Engineer: Which surface of the target does this antibody Fv cover?

Analyst: The target is a beta-lactamase-inhibitor-like PepSY-like domain-containing protein from Thiothrix. The Fv lies across several loops, parts of strands and a stretch of helix, where hydrophobic, acidic and glycine-rich patches meet. All structures and binding outcomes here are computed rather than measured.

Engineer: The target sequence is: MKQVLLATILLGALPTALAFDTACDPLIKASEAKLAQESWHSVTETKDEKIQAIKLKGEYFVEFDGKWQKAPMDMDQAEKAAIELIKSDTIKITDCKEENPETVDGVEMMVFSYSSEMLGSGIPKTTSKLYIGKEDGLPYKTLLDQEGSMNTIKYKDISPPKI

The starting Fv is: VH: QVQLVQSGAEVKKPGASVKVSCKASGYTSKRNLIHWVRQAPGQGLEWIGYINPYYGITYYNQKFKNRVTMTRDTSTSTAYMELSRLRSEDTAVYYCARERNLGQFFVTAFDIWGQGTTLTVSS VL: DIQMTQSPSSLSASVGDRVTITCKASQSLSKYGPLLVNWYQQKPGKAPKLLIYANDILLSGVPSRFSGSGSGTDFTLTISPVQAEDFATYYCQQGSGDTWTFGAGTKLELK

Modelled complex:
Amino acid sequence: MKQVLLATILLGALPTALAFDTACDPLIKASEAKLAQESWHSVTETKDEKIQAIKLKGEYFVEFDGKWQKAPMDMDQAEKAAIELIKSDTIKITDCKEENPETVDGVEMMVFSYSSEMLGSGIPKTTSKLYIGKEDGLPYKTLLDQEGSMNTIKYKDISPPKI
Amino acid sequence: QVQLVQSGAEVKKPGASVKVSCKASGYTSKRNLIHWVRQAPGQGLEWIGYINPYYGITYYNQKFKNRVTMTRDTSTSTAYMELSRLRSEDTAVYYCARERNLGQFFVTAFDIWGQGTTLTVSS
Amino acid sequence: DIQMTQSPSSLSASVGDRVTITCKASQSLSKYGPLLVNWYQQKPGKAPKLLIYANDILLSGVPSRFSGSGSGTDFTLTISPVQAEDFATYYCQQGSGDTWTFGAGTKLELK
């Protein structure tokens, strides 16, 4: 789903002509920090599906229909494309707010809530929470909606998938 | 297993309207879209638009925007497509299809299709 | 809109042959990034059936004799070896923009 990908990627350079709320800057910086990482393992789980992706040693892998395979495209280019959609106001980011910090698995997190909307997607405006590591600026967790959909990202001890 | 079951064949005169139904059985998700696609005799597939049957949000191909209306009834898990001011070139089989994101990319595919509804527009 | 030019329009083959169907996009980028293409099979009187998603992802239950490849503007579907049940019409589709565009189709016929 386009919105699942958008909720895990919604960060990048601000459009120069748009009223991008400075409260939203931490979302952009977290995406930039993730784009700089050489490896990660992303797990997205909704009520209906579980989607996984791995970046490792310059390669990208996706788990589709219970089976791992090489991704058909550069996943970082997909994240950069989402940033361009924000710049074109195709994806609207609003209501950015810093929440109380939380500790997740022993790591102190800055927590931000925001709303996203992609016109023409068929999905209404959605409120999400992003968990950013306080010391490294990396995104670790996103509550994608208020109905239990979630993304988590791991950056250490990434194993190659079994293909 | 998820199925999409469409209403039966229709014969209409030019200038009339038609309303085709598409009932989902089994599974529904608020993230799934129902697309409408038509196929004229001996021709390829042409996308008409979509509806999100949970939220009622629609998006139409510009070619059809002034003549098509998509609605739904959440209590019966049924989507509808109405095409107005019919012309002979609207003669086609009309399909509903479920959009599903099958990966973490900005591309989607239609993984479940209805059986099709034949529309004949003739004087 | 992104146009998808599919070739050939028809193709004759025998069981056991290797066939290749191509699809050329009018541009290499969609609104959302690099163009990705899906492939469908349609038998007479039936709805289309999805075979391949995002260029080369084979759906569960689809035989491994089907494969997809391509990038940029050029995409292919390969069937090897062709089986009797594979005689059908095949469509490529781009669905990574704000519209969904199909190729005109390739009819695969028994020689």

Analyst: Numbering is sequential along each chain. Binder residues are marked heavy or light, and all others are the target's. Each mutant is compared with its parent, the best design so far.

Engineer: Take heavy Q104I in CDR-H3, where the glutamine rests against target Ile51 and Met75. True or false: mutant and parent bind about equally?

Analyst: False. The mutant is predicted to bind better and becomes the parent. The isoleucine only grazes Val62, so direct contacts don't explain the gain. Removing a polar amide from hydrophobic surroundings may help.

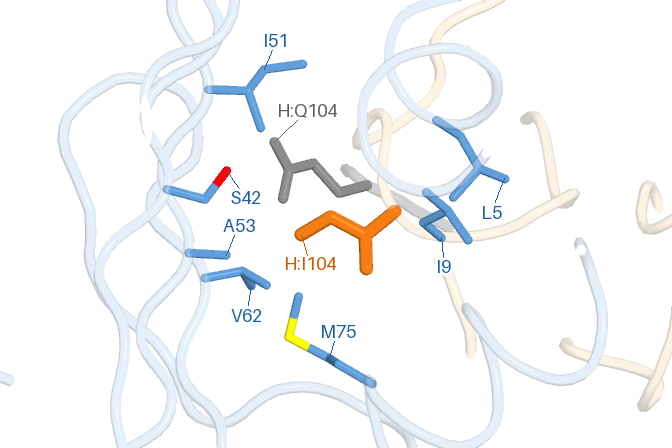
Heavy Q104I near target Ile51, Val62 and Met75, with the old side chain gray, the new one orange and target residues blue. Dashes in these pictures mark polar contacts in a single prediction; the text counts only contacts that most of the models share.

Engineer: Heavy Val107 has no stable contact. In CDR-L2, light Asp56 brushes Gln69, Lys70 and Pro72, and light Ile57 lies against Gln69 and Pro72. How would heavy V107F + light D56S + light I57L fare?

Analyst: Likely better than the parent, and all three carry forward. In a shifted pose, heavy Phe107 meets Leu6 and Phe64, light Leu57 adds Phe64 to that position's contacts, and light Ser56 skims Gln69 and Pro72. Covering the Phe64 ring may help, but no single mutation can take the credit.

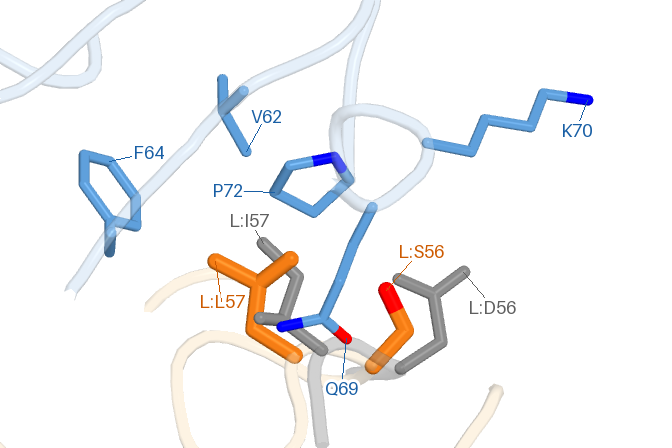
Light D56S + light I57L beside target Phe64, Gln69 and Pro72.

Engineer: Light L57N replaces that leucine on Phe64, Gln69 and Pro72. Which binds more tightly, mutant or parent?

Analyst: The parent, by prediction. The mutant adopts a different pose, with the asparagine touching only Pro72. An amide is close to leucine in size but probably suits this largely nonpolar patch poorly.

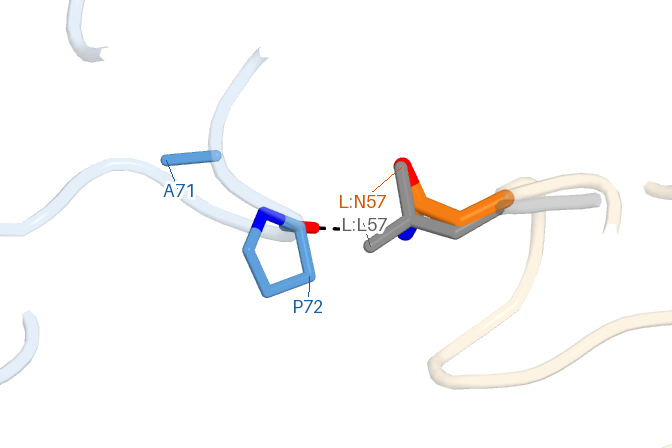
Light L57N near target Ala71 and Pro72, with the parent laid onto the new pose.

Engineer: Heavy Arg100 in CDR-H3 forms a salt bridge with Asp65. Suppose I claim heavy R100Q binds about as well as the parent. True or false?

Analyst: False. Predicted binding is far worse, and no reliable pose emerges. Glutamine can hydrogen bond but is neutral, which suggests that this acidic site needs a positive partner.

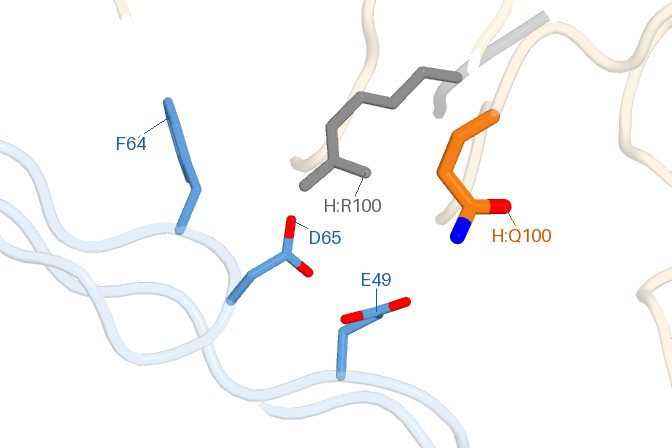
Heavy R100Q laid onto the parent's pose, near target Glu49, Phe64 and Asp65.

Engineer: Heavy Tyr55 in CDR-H2 sits against Pro124. Were the binder to carry heavy Y55H, how would it do?

Analyst: Likely worse than the parent. Histidine still meets Pro124, and the shifted pose even adds contacts, including a salt bridge from heavy Arg100 to Glu49. The contacts don't account for the loss, though a more polar ring may be a poorer partner for proline.

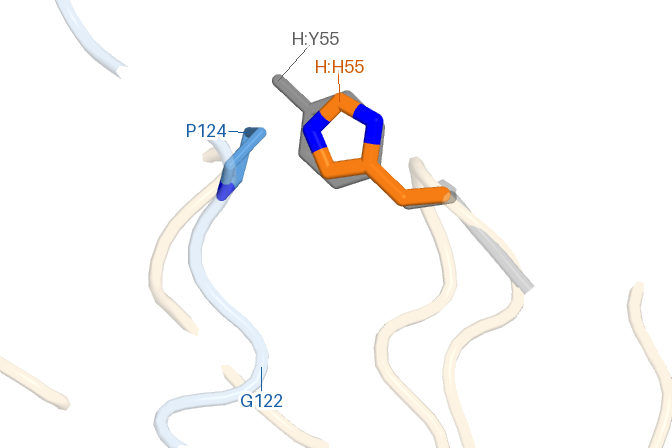
Heavy Y55H beside target Gly122 and Pro124.

Engineer: Compare heavy Y55V, replacing the same tyrosine on Pro124, with the parent. Which binds more tightly?

Analyst: Neither, as they look equivalent in the predictions, so tyrosine stays. The pose shifts and valine keeps the Pro124 contact. Taken with histidine, this suggests nonpolar surface matters more here than a ring.

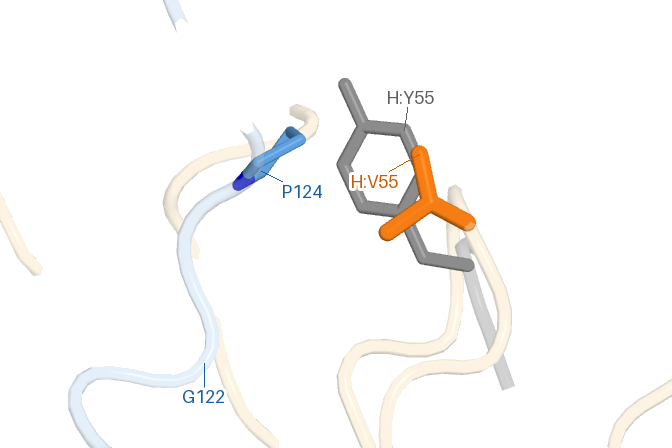
Heavy Y55V beside target Gly122 and Pro124.

Engineer: Heavy R100H replaces the arginine paired with Asp65. Is it true that mutant and parent bind about equally?

Analyst: No, the mutant is predicted to bind far worse, and it cannot be placed with confidence. Histidine is shorter than arginine and mostly uncharged at neutral pH, so it probably cannot sustain the salt bridge.

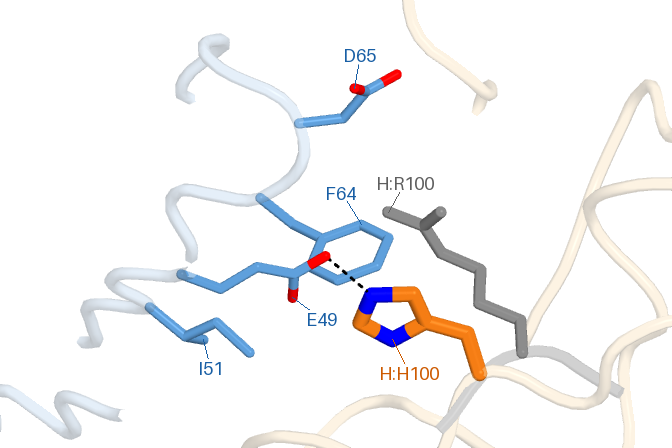
Heavy R100H near target Glu49, Phe64 and Asp65.

Engineer: What would light L57F do, replacing the leucine that touches Phe64, Gln69 and Pro72?

Analyst: It is expected to bind on par with the parent, so leucine stays. Phenylalanine keeps Phe64 and Gln69. As the pose shifts, heavy Phe105 and heavy Phe107 leave Phe64, while heavy Arg31 pairs with Asp145 and heavy Tyr50 engages Gly122. The gains and losses may cancel.

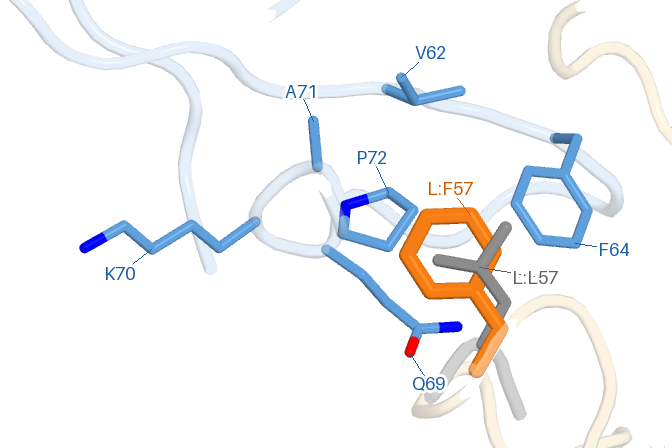
Light L57F among target Phe64, Gln69 and Pro72.

Engineer: Heavy Tyr27 in CDR-H1 leans on Asp48. Between heavy Y27F and the parent, which binds more tightly?

Analyst: The mutant is predicted to, and it becomes the parent. The phenylalanine has no lasting target contact, but the pose moves: heavy Arg100 gains a salt bridge to Glu49, and heavy Phe106 reaches Phe64 as heavy Phe105 leaves it and Ile51. The benefit of dropping the hydroxyl is probably indirect.

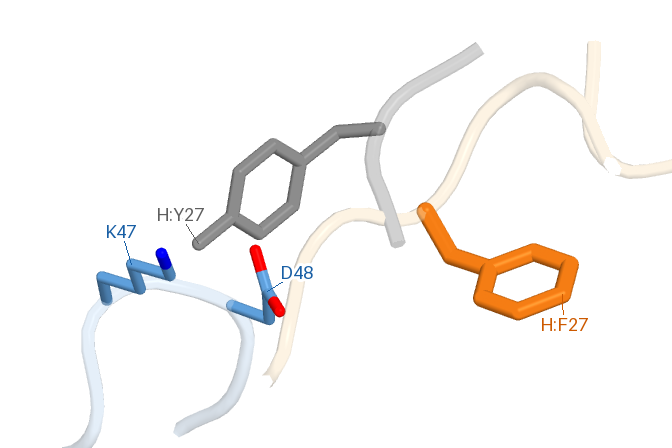
Heavy Y27F near target Lys47 and Asp48.

Engineer: In this parent, heavy Arg100 bridges both Glu49 and Asp65. True or false: heavy R100H here leaves binding about the same?

Analyst: False, computed binding is far worse. Histidine hydrogen bonds to Glu49 and touches Phe64, but both salt bridges vanish, and heavy Phe106 and light Leu57 lose Phe64 in the shifted pose. A hydrogen bond seems a poor substitute for arginine's charge and reach.

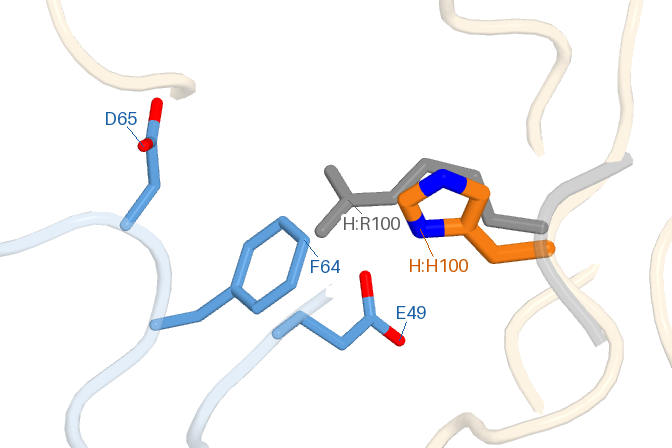
Heavy R100H beside target Glu49, Phe64 and Asp65.

Engineer: Light Gly33 in CDR-L1 makes no consistent contact. How would a binder with light G33L fare?

Analyst: Likely better, and it becomes the parent. The leucine only brushes Ala81, while neighbouring light Tyr32 gains contact with Glu84. Replacing a flexible glycine may steady the loop against the target's helix.

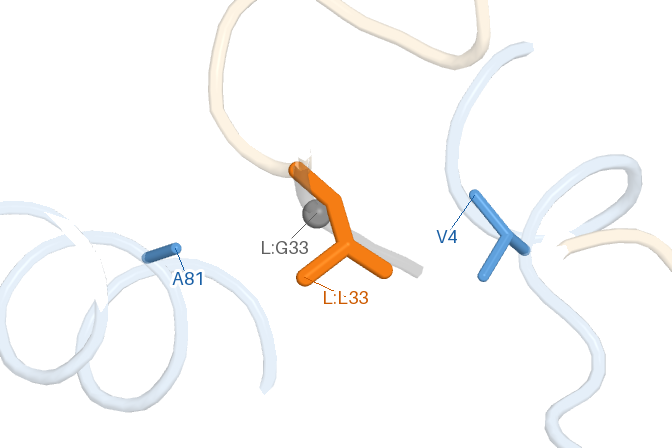
Light G33L near target Val4 and Ala81.

Engineer: Consider heavy K30R + heavy T58K + heavy I104F. The original lysine lies against Glu147 in a salt bridge, while the threonine and isoleucine have no steady partners. Does mutant or parent bind more tightly?

Analyst: Neither is predicted to lead, so the parent stays. Heavy Arg30 preserves the Glu147 pairing, and the other two still make no regular contact. Exchanging one positive side chain for another plausibly leaves the interface much as it is.

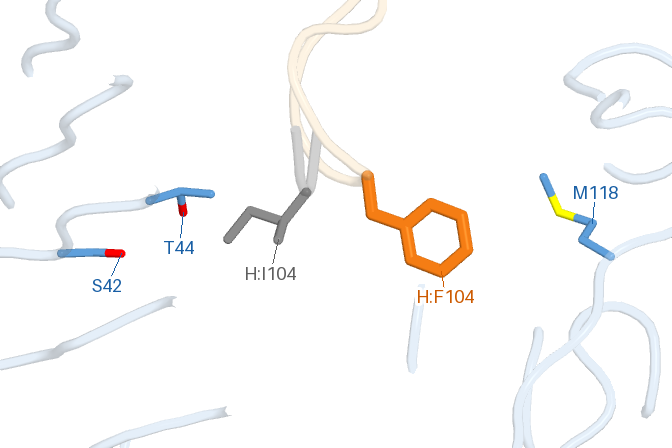
Heavy I104F near target Ser42, Thr44 and Met118.

Engineer: Heavy Thr28 in CDR-H1 hydrogen bonds to Asp48. My claim is that heavy T28S and the parent bind about equally. True or false?

Analyst: True, as modelled, and threonine stays. Serine makes only glancing contact with Asp48, which suggests that the hydrogen bond contributes little.

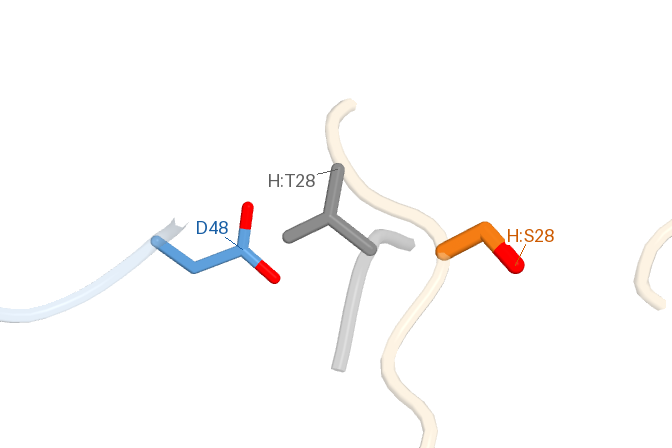
Heavy T28S beside target Asp48.

Engineer: Heavy Tyr50 in CDR-H2 covers Gly122 and hydrogen bonds to the backbone there and at Gly120. Light Leu33 grazes Ala81, and light Leu58 touches Lys67 while its backbone bonds to Gln69. How would heavy Y50H + light L33V + light L58F fare?

Analyst: Likely on par with the parent, which is kept. Heavy His50 retains only the Gly120 bond, light Val33 meets Leu85, and light Phe58 adds packing against Gln69 to the old contacts. A few contacts also appear elsewhere. Each mutation may be harmless, or their effects may offset one another.

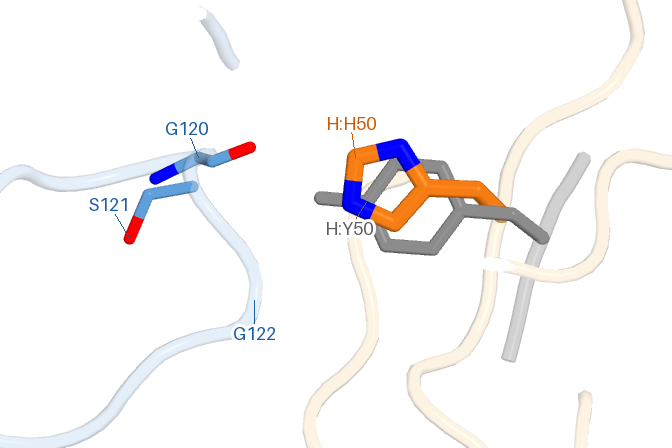
Heavy Y50H beside target Gly120, Ser121 and Gly122.

Engineer: Compare light K31S + light L57I + light W100F with the parent. Of the old residues, only the leucine has steady contacts, now Val62, Gln69 and Pro72. Which binds more tightly?

Analyst: The parent is predicted to. Light Ile57 keeps Gln69 and Pro72 but loses Val62, light Ala54 gains Pro72, and the other two mutated positions remain unengaged. Isoleucine branches closer to the backbone and may fit less well, though the loss cannot be pinned on one mutation.

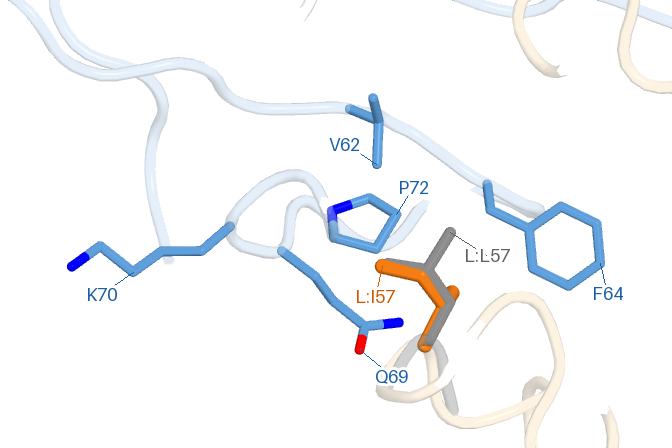
Light L57I among target Val62, Gln69 and Pro72.

Engineer: Light Asp98 in CDR-L3 has no regular partner on the target. True or false: light D98L binds about as well as the parent?

Analyst: True in the predictions, so aspartate stays. The leucine just skims Gly120, probably burying too little surface to matter.

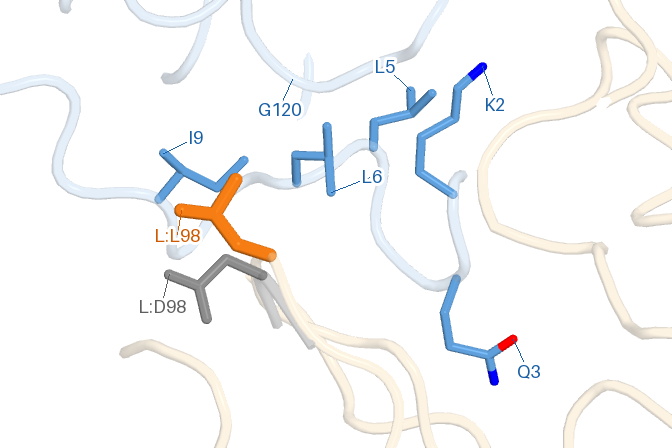
Light D98L near target Lys2, Leu5, Leu6 and Gly120.

Engineer: Heavy Y50N replaces the tyrosine that covers Gly122 and bonds to the Gly120 and Gly122 backbone. How would that mutant do?

Analyst: Likely about as well as the parent, which is retained. The pose shifts and asparagine holds no stable contact. Those hydrogen bonds appear dispensable, perhaps because water can satisfy an exposed loop nearly as well.

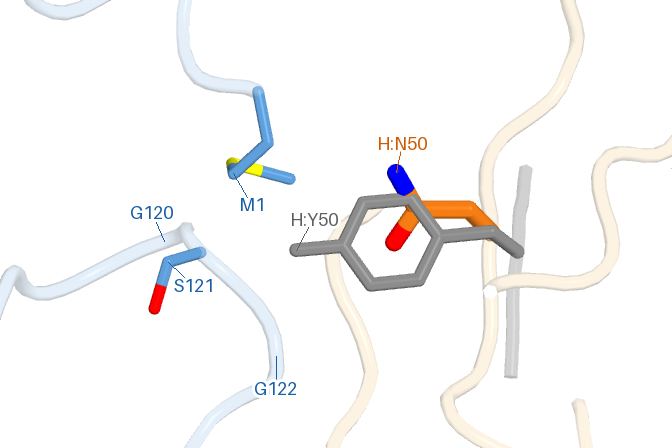
Heavy Y50N near target Gly120, Ser121 and Gly122.

Engineer: Which design ranks best overall?

Analyst: The one carrying heavy Y27F + Q104I + V107F and light G33L + D56S + I57L. It is predicted to bind far better than the start, with a confidently modelled interface. Its sequence is: VH: QVQLVQSGAEVKKPGASVKVSCKASGFTSKRNLIHWVRQAPGQGLEWIGYINPYYGITYYNQKFKNRVTMTRDTSTSTAYMELSRLRSEDTAVYYCARERNLGIFFFTAFDIWGQGTTLTVSS VL: DIQMTQSPSSLSASVGDRVTITCKASQSLSKYLPLLVNWYQQKPGKAPKLLIYANSLLLSGVPSRFSGSGSGTDFTLTISPVQAEDFATYYCQQGSGDTWTFGAGTKLELK

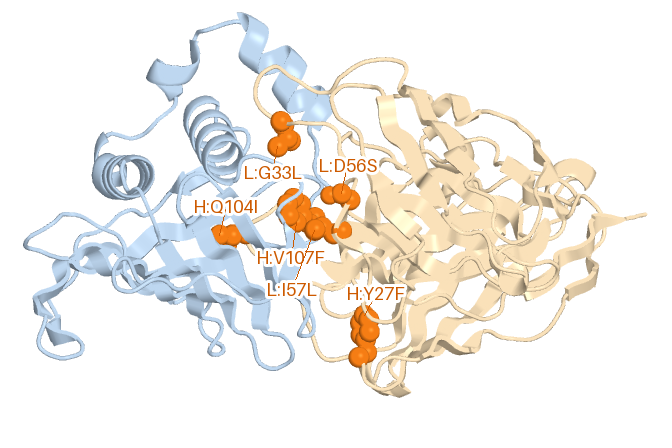
The whole final complex, with the target pale blue, the binder pale orange and side chains that differ from the start as orange spheres.

Engineer: So what does this target want from a binder?

Analyst: The predictions most clearly favor arginine at heavy 100, facing Glu49 and Asp65 and paired with Glu49 in the final design. They also favor hydrophobic cover for the patch around Val62, Phe64, Pro72 and Met75. Heavy Leu102, heavy Phe107 and light Leu57 supply it, though only light 57 is varied alone, and there phenylalanine does about as well.

Heavy 55 suits tyrosine or valine against Pro124, and either lysine or arginine at heavy 30 pairs with Glu147. Heavy Phe27, heavy Ile104 and light Leu33 are favored despite little direct contact, whereas the hydrogen bonds from heavy Thr28 and heavy Tyr50 look expendable. The predictions argue against asparagine at light 57, histidine at heavy 55 and, above all, glutamine or histidine at heavy 100.